The target was an ASCH domain-containing protein from the Terrabacteria group, possibly one domain of a longer chain. Its binding site was a largely hydrophobic surface of helices and loops, with a few acidic side chains among them.

Target sequence: MGQKKVQPKGVKCLSFQQPYATMIATGIKTVECRSRKIKTPIKDLVVCASKTAKIFPKMDGLVYGYAIGMVDVVDCVPFTRKHLKAAMMSYMPEGDSNAWILENPRLIVPRPVKATASFFYTDFTPEVIGPGFEAYAQHMLPLAYDSGTPEFTAVMMDCLFNDPAEFWEILDL

The starting design was a 67-residue minibinder that met this site with two helices: SERIEMLEEAIERGKEVLEEIKEDYRESGDKSRKARRKYLRKVYAIKDFIMIVEFLLRIAKIREALQ

All structures here were computer models of the target with its binder, and all outcomes were predictions rather than measurements. Each variant was built on, and compared with, the best design up to that point, called the reference.

The first variant, D48T/I52K, was predicted to be very harmful. In the starting design, the binder's D48 hydrogen bonded to the side chain and backbone of target S90, while I52 nestled among target P19, F56, M59 and F152. The variant could not be placed on the target with confidence, so its contacts were unknown. Burying a charged lysine and shortening a hydrogen bond partner could both be costly, and their effects could not be separated.

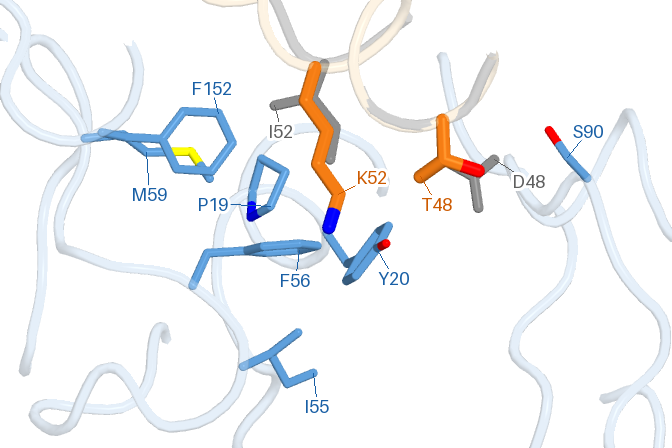
I52K and D48T near target P19, F56, M59, S90 and F152, with the variant laid onto the earlier design's pose (old side chains gray, new ones orange, target residues blue). In every panel, a dashed line is a polar contact in that particular model; the text counts only contacts that most of the models share.

With M51I, on the binder's second helix, predicted binding was improved. Isoleucine rested on target M88 just as methionine had, but nearby the binder's Y44 gained a backbone hydrogen bond to target S90, and K47 came to lie against that serine too. The stiffer, branched side chain may have helped seat the helix on this loop. M51I was carried forward into the new reference.

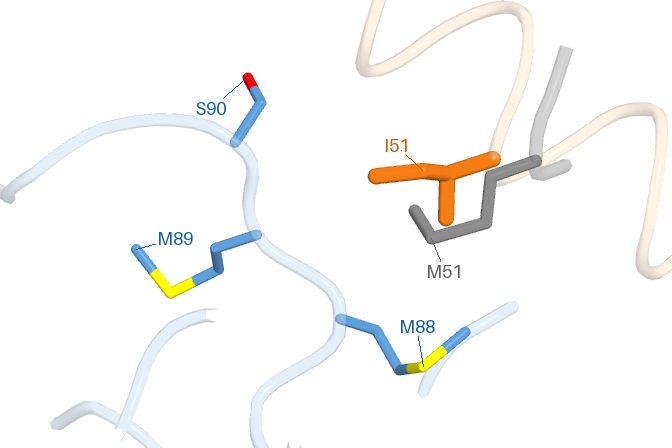
M51I beside target M88, M89 and S90.

R3E/I59R was expected to be a much weaker binder. On the first helix, R3 had formed salt bridges with target D60 and D146, whereas glutamate found no lasting partner. On the second, arginine traded I59's contacts with target G61 and Y136 for one with F133 and hydrogen bonds to the backbone of D60 and G61. The binder's I52 and L56 also lost hydrophobic contacts, so the new bonds may have come at the expense of central packing.

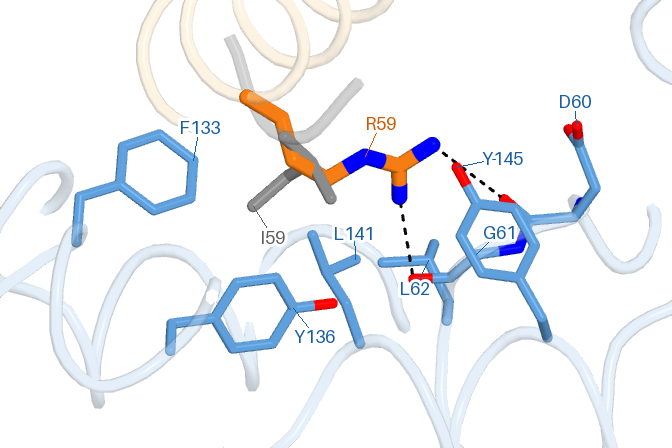
I59R among target D60, G61, F133 and Y136.

E9R left predicted binding essentially unchanged. The binder's glutamate had leaned on target M157, and arginine only grazed it. That a charge reversal mattered so little suggested a peripheral position on the first helix.

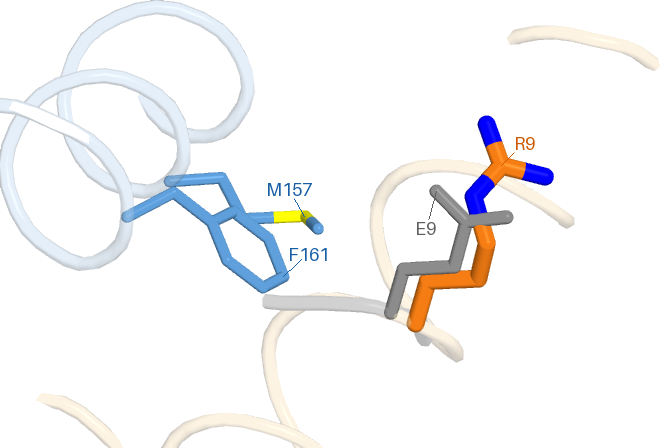
E9R near target M157 and F161.

For E9K/K47G, predicted binding was reduced. Lysine at position 9 kept no stable hold on target M157, and glycine gave up most of K47's contact with target S90. Since position 9 had tolerated a positive charge, suspicion fell on the glycine, which also tends to destabilize helices, but neither mutation was tested alone.

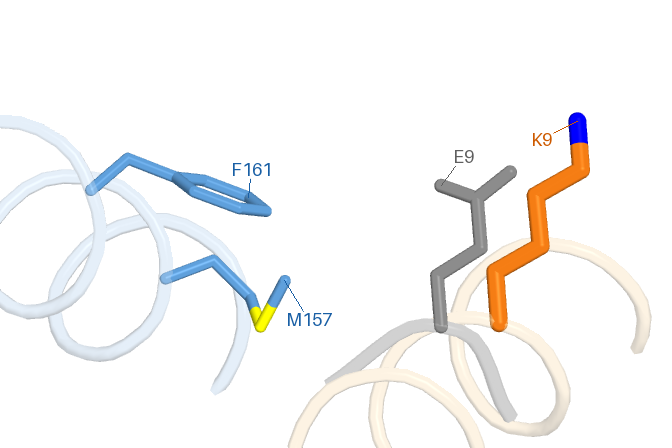
E9K near target M157 and F161.

L56H was predicted to be strongly harmful. This leucine, on the binder's second helix, had fitted between target M59, L62 and F152. Histidine lost those contacts and lay against target D60 instead. A flat, polar ring was probably a poor substitute for an aliphatic side chain in such a greasy pocket.

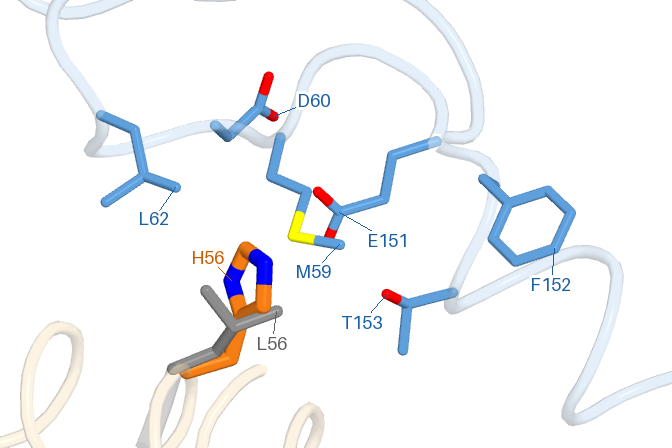
L56H among target M59, D60, L62 and F152.

Predicted binding was sharply reduced by I62W, toward the end of the same helix. Both side chains touched target F133, so the larger ring added no new partner, and the distant binder residue Y44 lost its packing on target S90. Tryptophan's bulk may have nudged the helix, although the contacts did little to explain so large a drop.

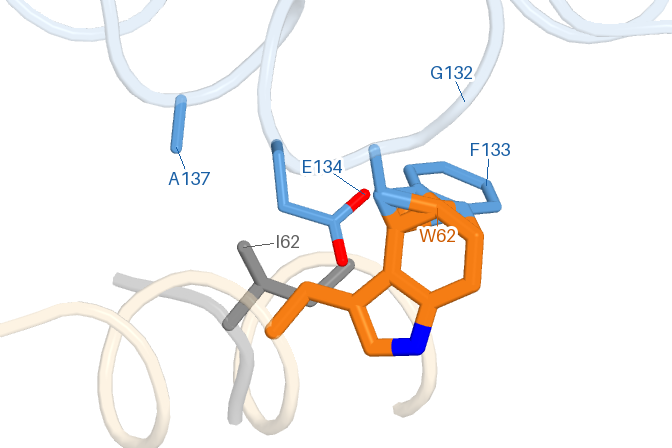
I62W beside target F133 and A137.

R63H was predicted to be harmless. In this reference, the binder's R63 lay against target L141, without the salt bridge to D146 seen in the starting model. Histidine kept the L141 contact and also reached target Y145, while the binder's I59 and L66 picked up contacts nearby. These gains may have offset small losses elsewhere, and the reference stayed as it was.

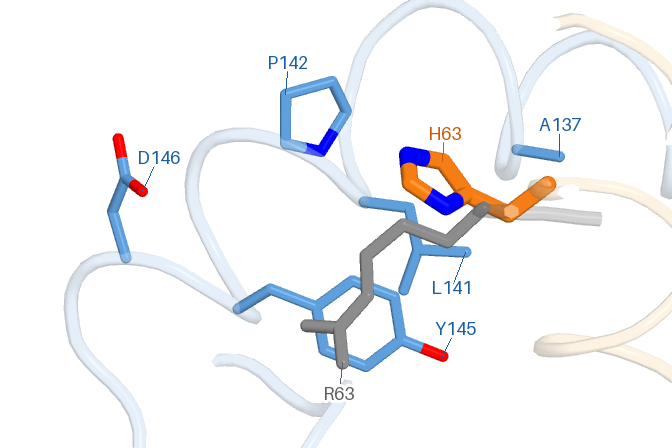
R63H near target L141, Y145 and D146.

R3I was expected to be a far weaker binder. Isoleucine made no sustained contact with the target, giving up the arginine's salt bridges to D60 and D146 and its packing on P150. A short hydrophobic side chain apparently had nothing to offer this polar corner in exchange.

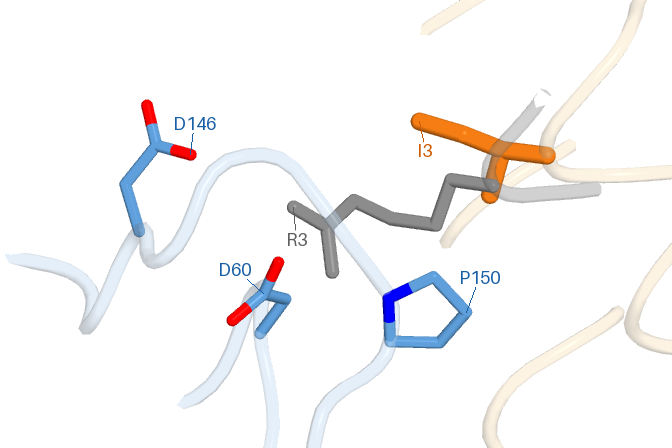
R3I near target D60, D146 and P150.

With F55A, predicted binding was greatly reduced. The phenylalanine, in the middle of the binder's second helix, had filled a hollow formed by target P19, T22, M23, I28 and F133. With only a methyl group left, the binder no longer had a reliable modeled position. That suggested the ring was a main anchor.

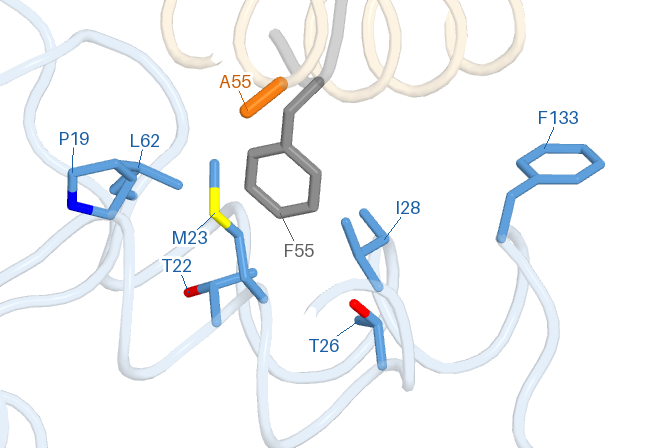
F55A among target P19, T22, M23, I28 and F133.

The pair A45L/I51Y was predicted to be very harmful. Each larger side chain kept its predecessor's partners: target L171 and L173 for position 45, and target M88 for position 51. However, the binder's I52 and L56 both lost contact with target F152. Extra bulk at either position may have levered the second helix away from the center of the site.

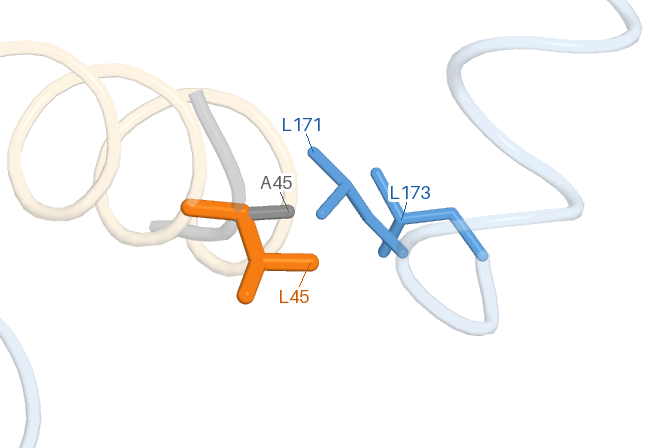
A45L beside target L171 and L173.

R63Q was expected to be a much weaker binder. Glutamine still touched target L141, and the only contact lost was a remote one between binder R3 and target P150. Losing the positive charge could not be the whole story, as the usually neutral histidine had been tolerated. Perhaps the histidine's contact with target Y145 had supplied something glutamine could not, but the contacts left the result largely unexplained.

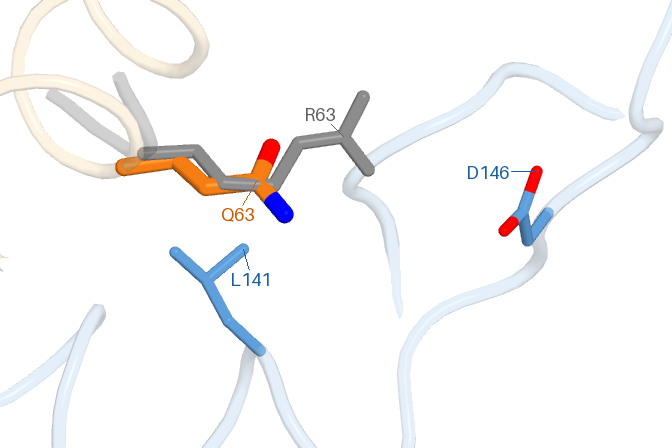
R63Q near target L141 and D146.

For I21V/A45G, predicted binding was about unchanged. Valine, on the binder's first helix, still reached target W168, while glycine only brushed target L171 and L173, where alanine had rested. This edge of the interface seemed to tolerate smaller side chains, though it did not reward them.

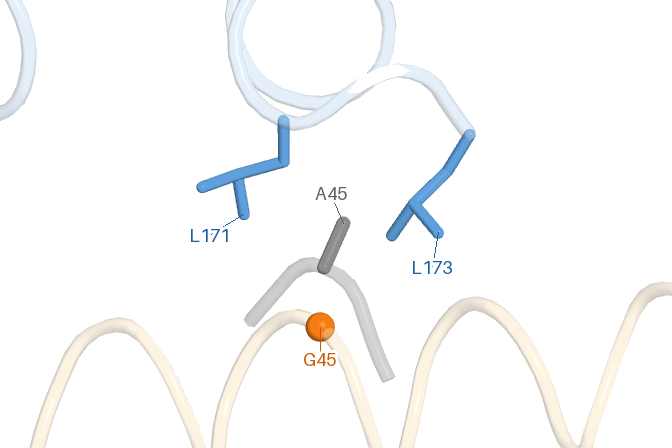
A45G beside target L171 and L173.

I62V was predicted to be harmless. The binder's valine kept the contact with target F133 and added one with A137, amid small gains and losses elsewhere. Taken with the tryptophan result, this suggested that a compact aliphatic side chain was all the position needed. The reference remained the M51I design.

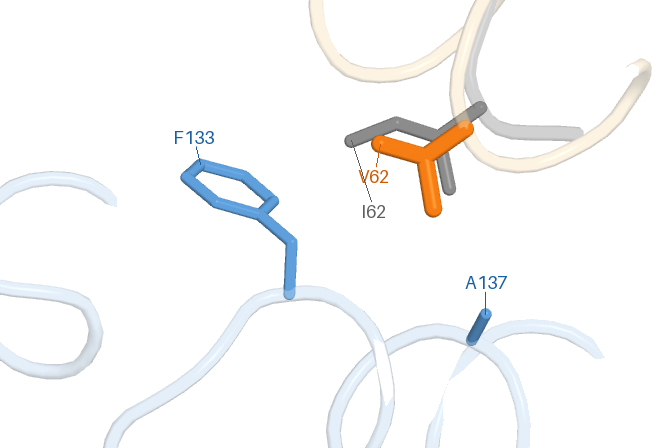
I62V beside target F133 and A137.

A10L/G14A, both on the first helix, was predicted to be helpful. A10 had touched only target M157, whereas leucine spread across T153, M156 and M157. Alanine at position 14 hardly reached target L160, much like the glycine before it, but alanine is the better helix former. Broader hydrophobic packing and a steadier helix were both plausible causes, and neither was isolated. Both mutations joined M51I in the reference.

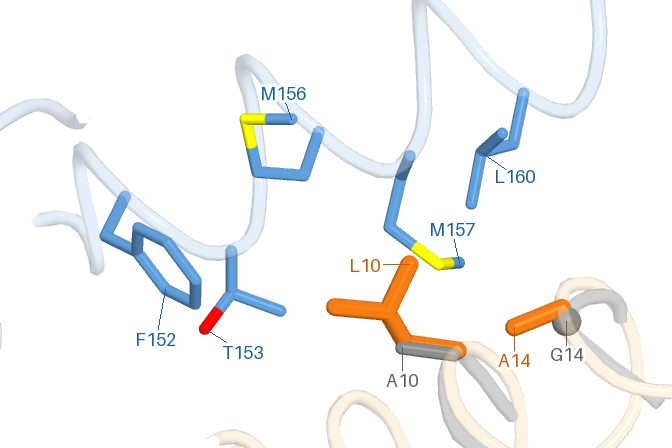
A10L and G14A along target T153, M156, M157 and L160.

R3E, this time alone and on the updated reference, left predicted binding about unchanged. The binder lost its salt bridges from this position to target D60 and D146, and the glutamate sat close to the like charge of D60. It did, however, form a hydrogen bond to target Y145, which may have compensated. The salt bridges were thus dispensable in this background. That cast suspicion on I59R in the earlier pair, though the changed reference made the comparison uncertain.

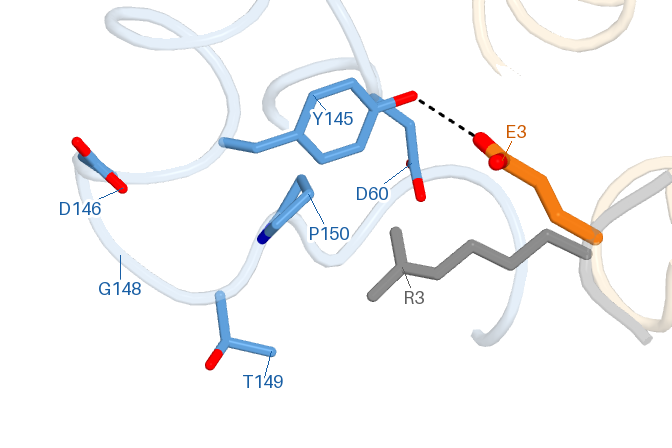
R3E near target D60, Y145 and D146.

With A14E/Y44S, predicted binding was heavily reduced. Glutamate hardly touched target L160 but brought a charge near that hydrophobic residue. Serine kept Y44's backbone hydrogen bond to target S90 and its contact with Y91, yet lost the packing on S90. The binder's F49 also parted from target L160, and R63 lost the salt bridge it had to D146 in this reference. Either mutation could have been responsible.

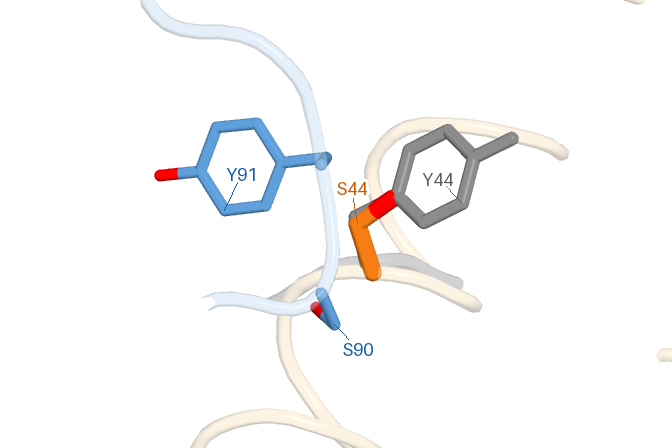
Y44S beside target S90 and Y91.

E9H/I59L was predicted to be harmless. Histidine stayed on target M157 but lost E9's contact with F161. Leucine kept I59's contacts with target F133 and Y136 and exchanged G61 for L141, consistent with a patch that accepted either aliphatic shape. With no clear gain, neither mutation was kept.

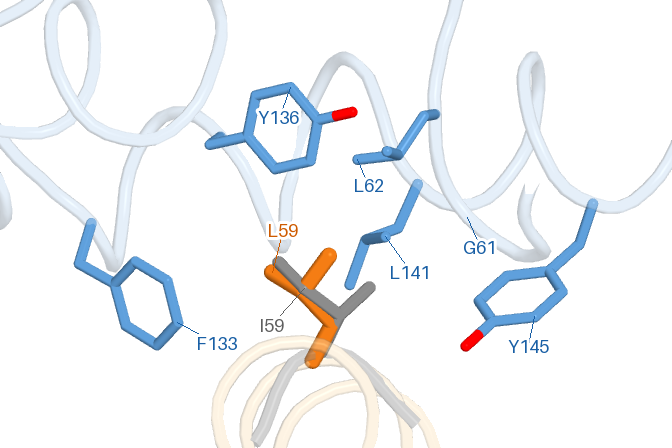
I59L among target G61, F133, Y136 and L141.

The best design overall therefore carried A10L, G14A and M51I. It had a confidently modeled interface and was expected to be a much stronger binder than the starting design.

Final sequence: SERIEMLEELIERAKEVLEEIKEDYRESGDKSRKARRKYLRKVYAIKDFIIIVEFLLRIAKIREALQ

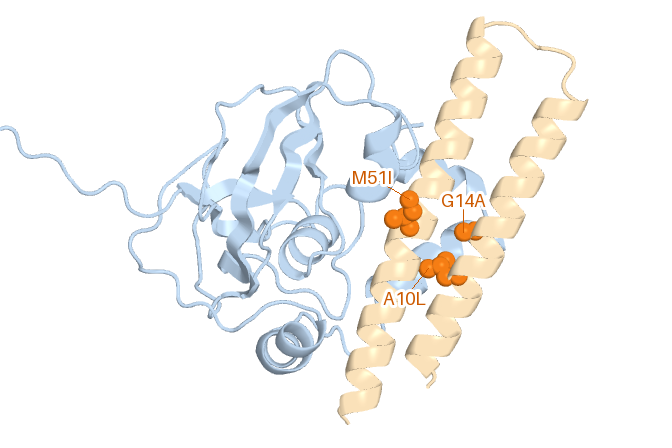
The whole final complex, with the target pale blue, the binder pale orange and the side chains that differ from the start shown as orange spheres.

For this target, the predictions favored a closely fitted hydrophobic face on the binder's second helix. At its heart were a large aromatic at position 55, in the hollow around target P19 and M23, and a leucine at 56, against target M59, L62 and F152. Binder F49 and I52 extended that core in the models, though F49 was never mutated and I52 never alone. Around it, the predictions favored isoleucine at 51 on target M88, isoleucine or leucine at 59, and isoleucine or valine at 62 on target F133. Binder Y44, K47 and D48 held the target's S90 loop, and every variant that changed one of them fared worse, always in company with another mutation.

On the first helix, the predictions favored leucine at 10, against target T153, M156 and M157, together with alanine at 14. Position 9 was permissive. Positions 3 and 63 were selective in ways charge alone did not explain: arginine or, in the later background, glutamate served at 3, and arginine or histidine at 63, while isoleucine at 3 and glutamine at 63 fared poorly. Above all, the predictions argued against shrinking F55, putting polar or charged groups into the hydrophobic core, and adding bulk at 62 or at 45 and 51 together.